A tyrosine on a helix, flanked by small hydrophobic side chains, marks the binding site on this target, a PASTA domain-containing protein from Crossiella.

Target sequence: MSFEKADPEELGRREFLAVCVRDELAAAGLPVVPKTLASDLHPGAEVSVDPGQDAAGGVHVEWTVSPRLAHVGRRAVTSGRLDDPVVGYAYKIGEAMATAMTAILRNAGYTVAPSRDEYRINGIQVTAGPPLGSEPVWALTEEELRITASPANQADNAGNTG

The starting design was a three-helix minibinder of 89 residues: RKKKEEALIRALERLAEEVKEEIEESGFDDEKKRKALYILAIYIKSLAREFLIRLRFSDDDDDFDFDEDDFDEFVDDKTKAFIKNLKNV

Predicted complex (target, then binder):
């Protein structure tokens, strides 16, 4: 396990890629876990950046099951009941979602492989995005962006704070 | 507090490596090895959560002393129990 970090430029590329991956999975309609320390409180696609220089360095995606399922699975494991059916159930959900997320991201032009972090079971690793300069097929037009940024919308919100 | 968190991380990494070695030497097929590592990940996260809660309570008024040697012994005991239970899966 490497404790050495990639240089700041590479870390910046990984963070940008992570943002793009989150946006792509959200565009597919999947819940996406917010970038927070309390990720086990929100189900969905969890995208994280490993800062290392080793083969596990980079962007990883895992599926976070519901808090209830996670709790029951943890209870089984911490009680020593490692053969409890809930463990296999959660494992199979993670496997199915890894397959689905892999398909979604590859169709969008990302390079995806199983995570090389041995502790991210059913994790996937994104090593490259689509060519720079390309836009997602779901990107808004310039006119649509102008409507979103219209002074009426911004002025109303700013006026409320007064 | 940062020093205690670093000790926690090192102990959990050692636990993970010890159990991973047992899984690799186990004779399990590839699917059972993957499931065993999945279970290990849940176990490690659960221990981390437990100790983060204990550290938070120490910050709230309790003089809760995390000696690194006591922490290592606790983790070692948990490792032995986990490996024993894992062989029954």
């Amino acid at each position: 396990m490497s404790f050495e970090k990639a240089d700041p430029e590479e870390l910046g590329r990984r963070e940008f890629l992570a943002v793009c991956v989150r946006d792509e999975l959200a565009a597919a309609g999947l819940p996406v876990v917010p970038k927070t320390l309390a990720s086990d409180l929100h189900p969905g696609a969890e995208v994280s950046v490993d800062p290392g220089q080793d083969a596990a360095g980079g962007v990883h995606v895992e599926w976070t099951v519901s808090p209830r399922l996670a709790h029951v699975g943890r209870r089984a494991v911490t009680s020593g009941r490692l053969d409890d059916p809930v463990v296999g159930y959660a494992y199979k959900i993670g496997e199915a979602m890894a397959t689905a997320m892999t398909a979604i991201l590859r169709n969008a032009g990302y390079t995806v492989a199983p995570s090389r972090d041995e502790y991210r079971i059913n994790g996937i690793q994104v090593t490259a995005g689509p060519p720079l300069g390309s836009e997602p097929v779901w990107a808004l037009t310039e006119e649509e962006l102008r409507i979103t940024a219209s002074p009426a919308n911004q002025a109303d919100n700013a006026g409320n704070t007064g | 507090r940062k020093k205690k968190e670093e000790a926690l991380i090192r102990a959990l990494e050692r636990l993970a490596e010890e159990v991973k070695e047992e899984i690799e030497e186990s004779g399990f097929d590839d699917e059972k090895k993957r499931k065993a590592l999945y279970i290990l990940a849940i176990y490690i996260k659960s221990l981390a959560r437990e100790f983060l809660i204990r550290l938070r309570f120490s910050d709230d008024d309790d003089d809760f002393d995390f000696d690194e040697d006591d922490f290592d012994e606790f983790v070692d005991d948990k490792t032995k129990a986990f490996i024993k239970n894992l062989k029954n899966v």

All structures and binding outcomes here were computed, and none was measured. Each design was made from the incumbent, the best design so far, and compared with it. Edits always refer to binder residues.

## Design 1

L37→Q/Y43→Q/L86→F was predicted to destabilize the complex severely. Helix 2 residues L37 and Y43 had lain against target I121 and V77, and helix 3 residue L86 against target L82. No reliable binding mode emerged, possibly because polar glutamines suit those hydrophobic partners poorly.

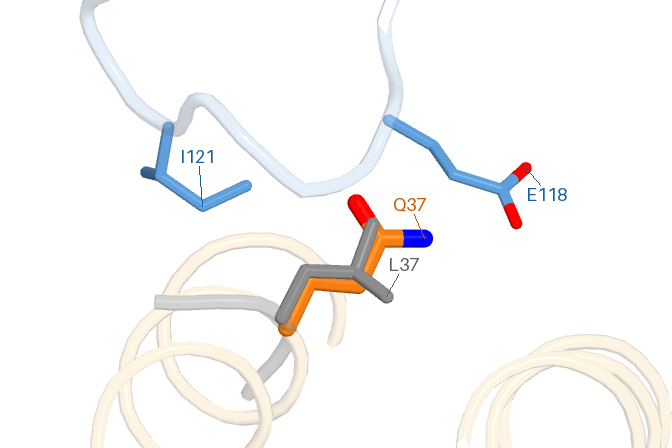
L37→Q near target E118 and I121, with the old side chain gray, the new one orange and target residues blue. These views use one predicted model apiece and draw its polar contacts as dashes; the text counts only contacts that most of the models share.

## Design 2

K20→R/E31→M/Y38→D gave a large predicted loss, and the binder could not be placed with confidence. Helix 1 residue K20 had formed a salt bridge with target E118, while E31 sat near the like-charged target E95. Y38, on helix 2, had covered target V87, A90, Y91 and I121, where a short, charged aspartate probably fits badly.

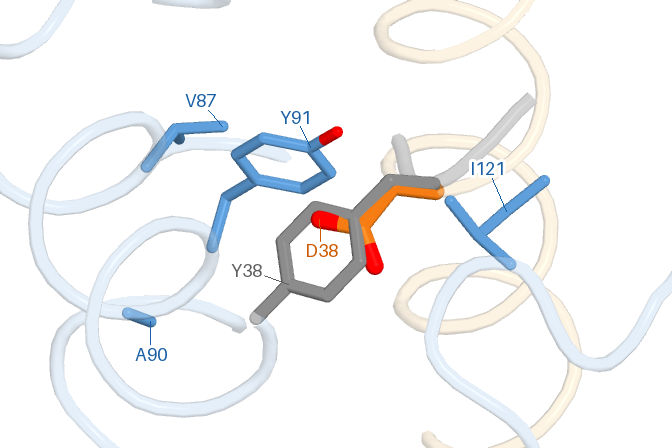
Y38→D with target V87, A90, Y91 and I121.

## Design 3

E13→V/Y38→M/R49→Y ranked far worse, again without a dependable pose. E13 had only grazed the target, but the other edits removed the ring at 38 and helix 2's salt bridge from R49 to target D40. Methionine, though hydrophobic, may be a poor substitute for a flat ring.

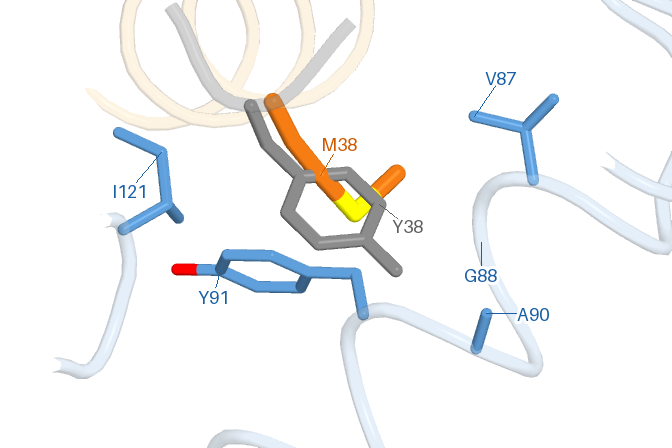
Y38→M with target V87, G88, A90, Y91 and I121.

## Design 4

With K20→H/K35→L, predicted binding improved. H20 traded lysine's salt bridge for hydrogen bonds to target E118 and Y119. On helix 2, L35 kept the contact with target Y91, plausibly offering that ring a better nonpolar surface. Neither edit was tested alone, and both were carried forward.

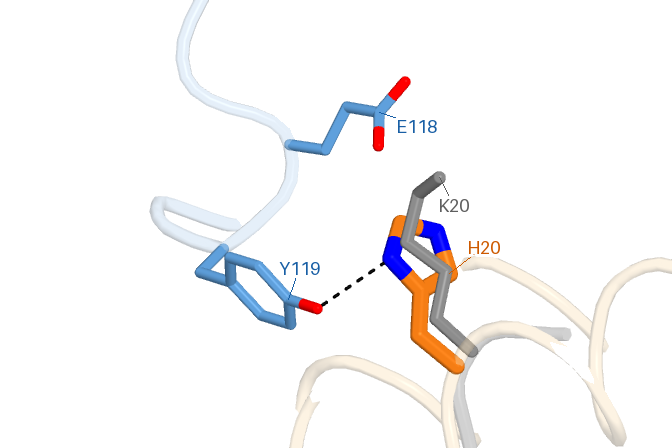
K20→H with target E118 and Y119.

## Design 5

I39→W/Y43→M was predicted to be strongly deleterious. On helix 2, I39 had nestled among target V77, L82 and V87. Tryptophan reached additional residues but left target L82, and the binder shifted. Positions 42 and 43 lost target V77, and R34 lost its hydrogen bond to target N122, suggesting that the ring was too bulky.

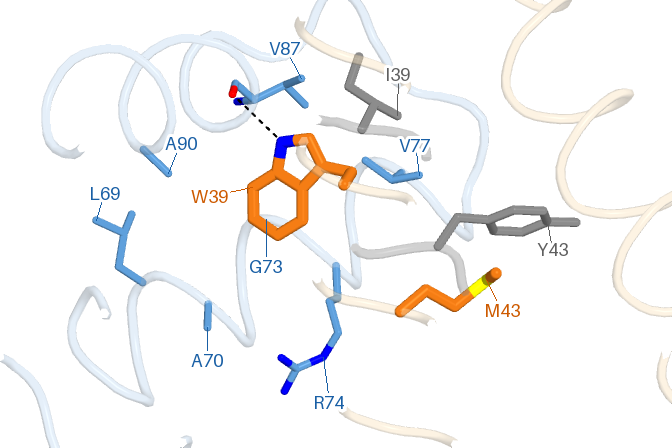
I39→W/Y43→M with target residues including R74, V77, V87 and A90.

## Design 6

A large predicted loss followed A16→V/L35→F/Y38→L/R49→L. A16 had touched target Y119, L35 had touched target Y91, and R49 lay near target R74. With no credible pose, the cause was unclear, although losing the ring at 38 was again a candidate.

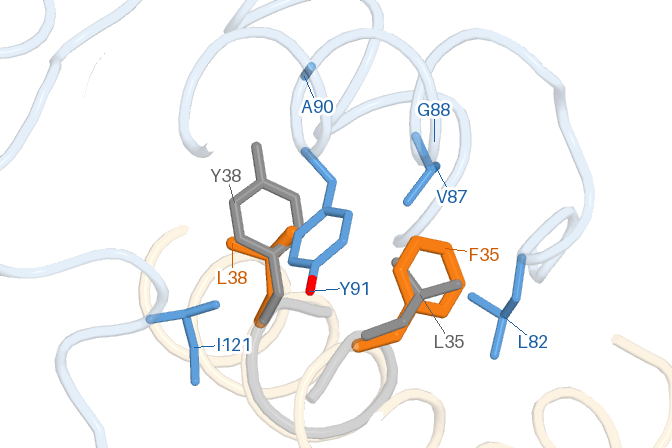
Y38→L/L35→F with target residues including V87, A90, Y91 and I121.

## Design 7

Y43→L/V89→A reduced predicted binding. Leucine scarcely reached target V77, and the binder's terminal residue, now alanine, touched target D83 instead of L82. Both smaller side chains probably left hydrophobic surface uncovered.

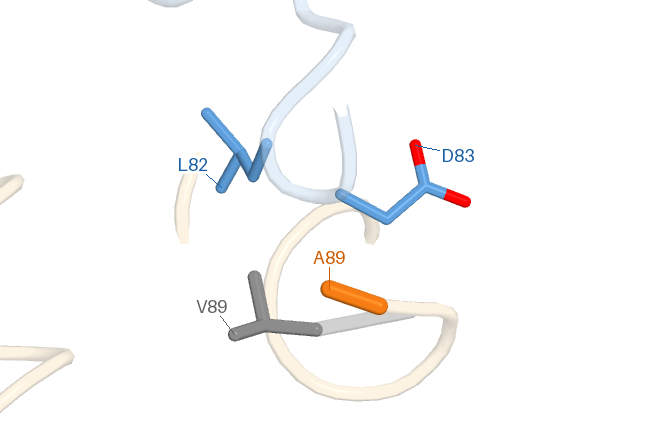
V89→A with target L82 and D83.

## Design 8

E24→H/L37→F/F82→W/N88→H ranked worse. F37 still met target I121, and helix 3 residue W82 still met target L82, so the larger rings found no new partners. Positions 24 and 88 remained peripheral. The contacts did not explain the loss.

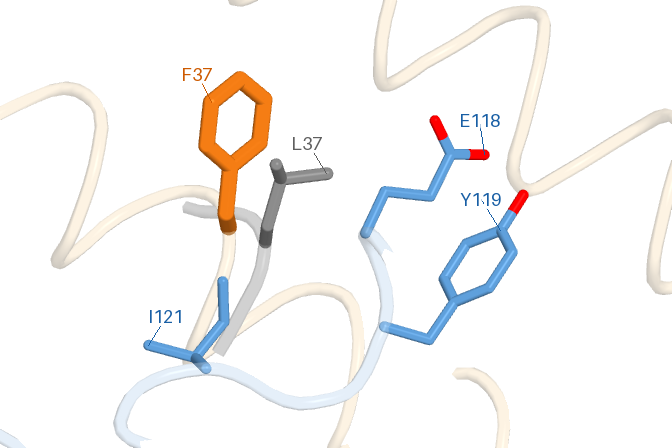
L37→F with target E118, Y119 and I121.

## Design 9

Y38→I/V89→Y was predicted to destabilize the complex greatly, leaving the pose uncertain. Branched isoleucine may not span the surface from target V87 to I121 as tyrosine had, but enlarging V89 beside target L82 could also have contributed.

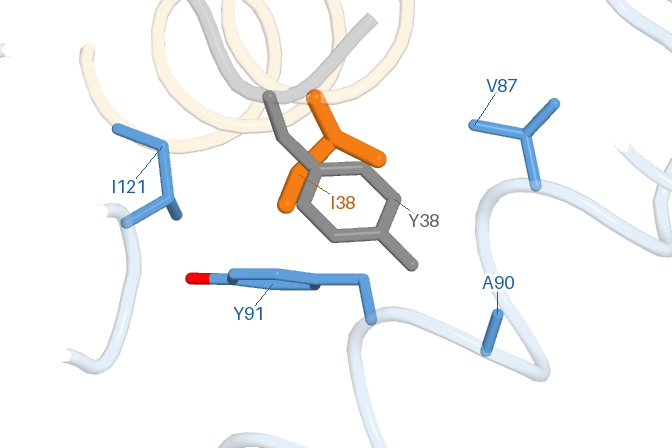
Y38→I with target V87, A90, Y91 and I121.

## Design 10

Y38→W/R49→G was predicted to be neutral, so the incumbent stayed. Tryptophan retained tyrosine's hydrophobic partners, consistent with a preference for an aromatic ring. Glycine removed a positive charge near target R74 but made no lasting contact itself.

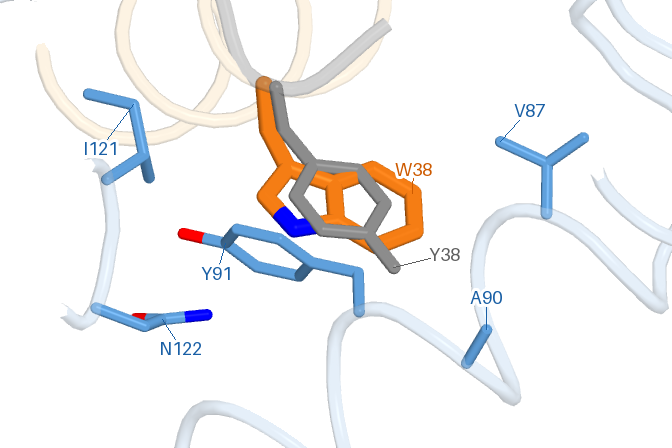
Y38→W with target V87, A90, Y91, I121 and N122.

## Design 11

E21→R/Y38→W/S46→A/R49→G left predicted binding essentially unchanged and was not kept. W38 and G49 behaved as before, and R21 stayed clear of the target. On helix 2, A46 settled against target R74, which serine had only brushed, without evident benefit.

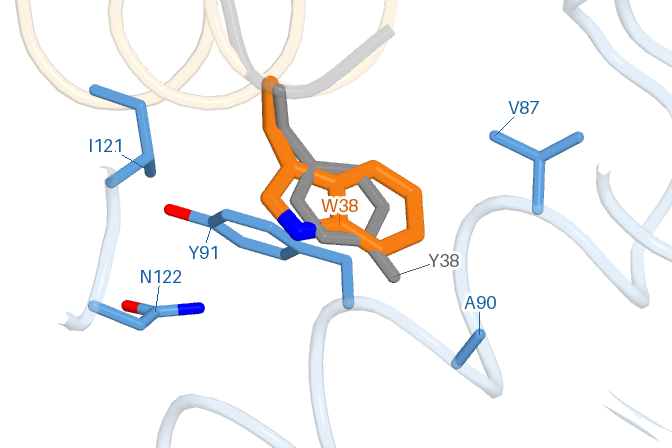
Y38→W with target V87, A90, Y91, I121 and N122.

## Design 12

Predicted binding fell sharply with E17→T/R34→Y/L86→F, and no trustworthy pose remained. E17 had only skimmed target Y119, and L86 had contacted target L82. Helix 2 residue R34 had hydrogen-bonded to target Y91 and N122, an arrangement that a rigid tyrosine might not reproduce.

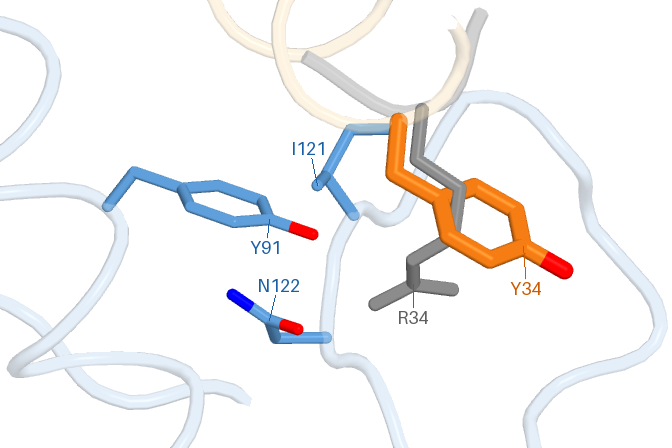
R34→Y with target Y91, I121 and N122.

## Design 13

L40→F/A41→W/S46→T/R49→Q, all on helix 2, gave a predicted loss. W41 gained contact with target Y119 and T46 with target T78, while F40 and Q49 had no stable partners. Added contact was not enough, and the cause of the loss remained unclear.

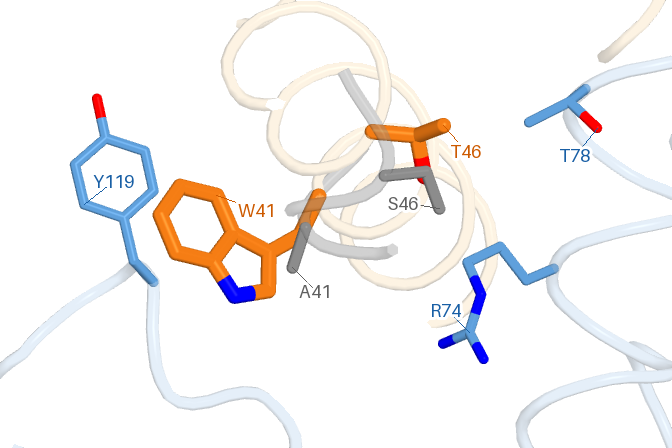
S46→T/A41→W with target R74, T78 and Y119.

## Design 14

L37→M/N85→S/L86→K/N88→D ranked much worse. M37 kept target I121 and added Y119, but the binder's C-terminal end loosened: S85 lost target G80, K86 hardly reached target L82, and D88 had no steady partner. A charge beside that exposed leucine was plausibly costly.

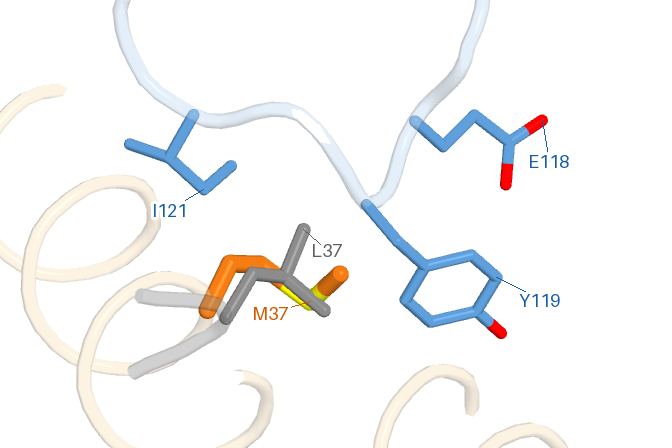
L37→M with target E118, Y119 and I121.

## Design 15

E24→M/Y38→R/Y43→F/N85→K was predicted to be highly deleterious and yielded no convincing pose. E24 had made no stable contact, whereas Y43 had rested on target V77 and N85 on target G80 and L82. Arginine at 38 replaced the ring with a charge, probably a mismatch for its hydrophobic partners.

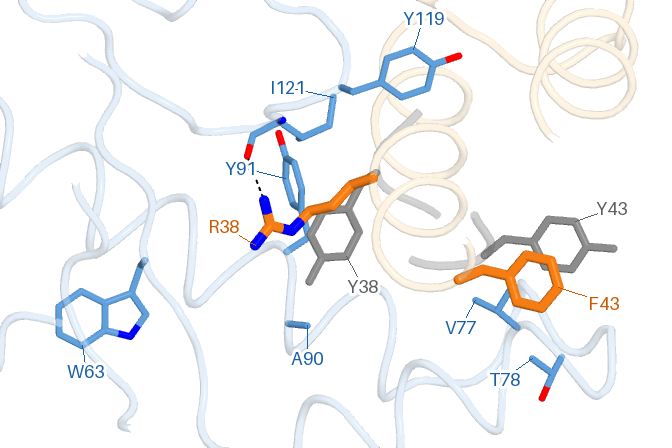
Y38→R/Y43→F with target residues including V77, T78, A90, Y91 and I121.

## Design 16

A16→L/A41→V/K80→E was predicted to stabilize the complex. L16, on helix 1, lay against target Y119, though without alanine's backbone hydrogen bond. V41 now met the same ring from helix 2, while E80, on helix 3, stayed off the interface. R34 also gained contact with target I121, and V89 with target D83. Better enclosure of target Y119 may explain the gain, and all three edits were kept.

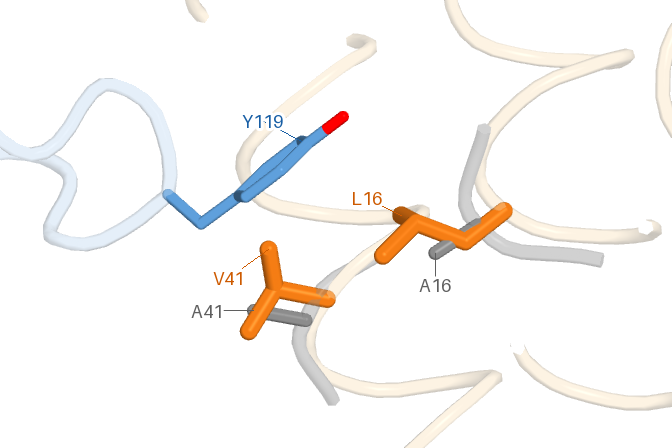
A16→L/A41→V with target Y119.

## Design 17

A36→G/Y38→W/A81→S/L86→F produced a predicted gain and became the incumbent. In the previous incumbent, Y38 had touched only target Y91 and I121; W38 also reached V87 and A90. F86 maintained contact with target L82, R34 lost its packing against target Y91, and G36 and S81 had no steady partners. Broader hydrophobic coverage may have helped, but no single edit earned the credit: W38 had appeared in neutral designs and F86 in much worse ones.

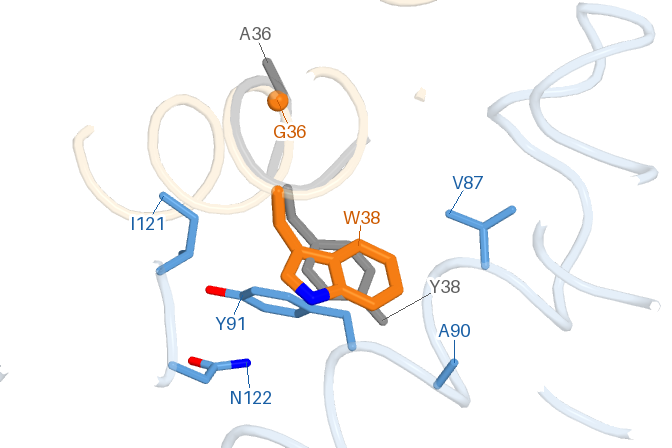
Y38→W/A36→G with target V87, A90, Y91, I121 and N122.

## What the target wants

Design 17 was the overall best, combining its edits with those of designs 4 and 16. It ranked far above the start and had a confidently predicted interface.

Final sequence: RKKKEEALIRALERLLEEVHEEIEESGFDDEKKRLGLWILVIYIKSLAREFLIRLRFSDDDDDFDFDEDDFDEFVDDKTESFIKNFKNV

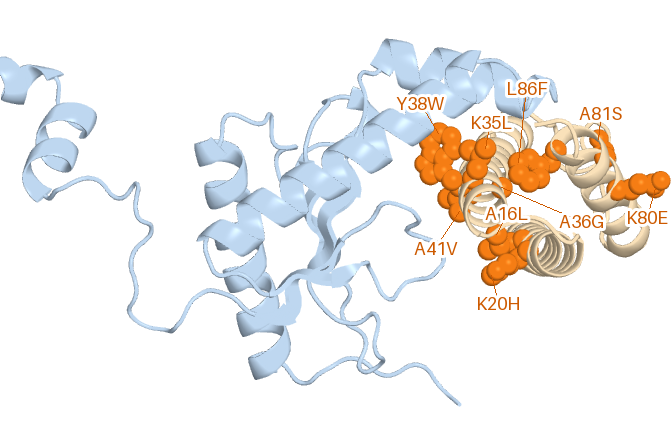
The final complex, with the target pale blue, the binder pale orange and side chains changed from the start shown as orange spheres.

The predictions favored a large aromatic, tyrosine or tryptophan, at binder position 38, against target V87, A90, Y91 and I121. Every design with a non-aromatic residue there ranked far worse, although each carried other edits. Around it, the best design used medium-sized aliphatic residues: L35 against target Y91, L37 against I121, and I39 and I42 against V77, which binder Y43 also covered.

At target Y119, the predictions favored moderate hydrophobic bulk from binder L16 and V41, alongside a hydrogen bond from H20. Target L82 was best served by the nonpolar binder residues F82, F86 and V89, with N85 at the edge. Binder R34 supplied hydrogen bonds to target Y91 and N122, whereas R49, despite its final salt bridge to target D40, appeared replaceable.

With the caveat that edits always came in groups, the predictions argued against polar or charged residues facing the hydrophobic patches, smaller side chains at binder positions 43 and 89, larger rings at 37, 39 and 41, and replacing R34 with tyrosine.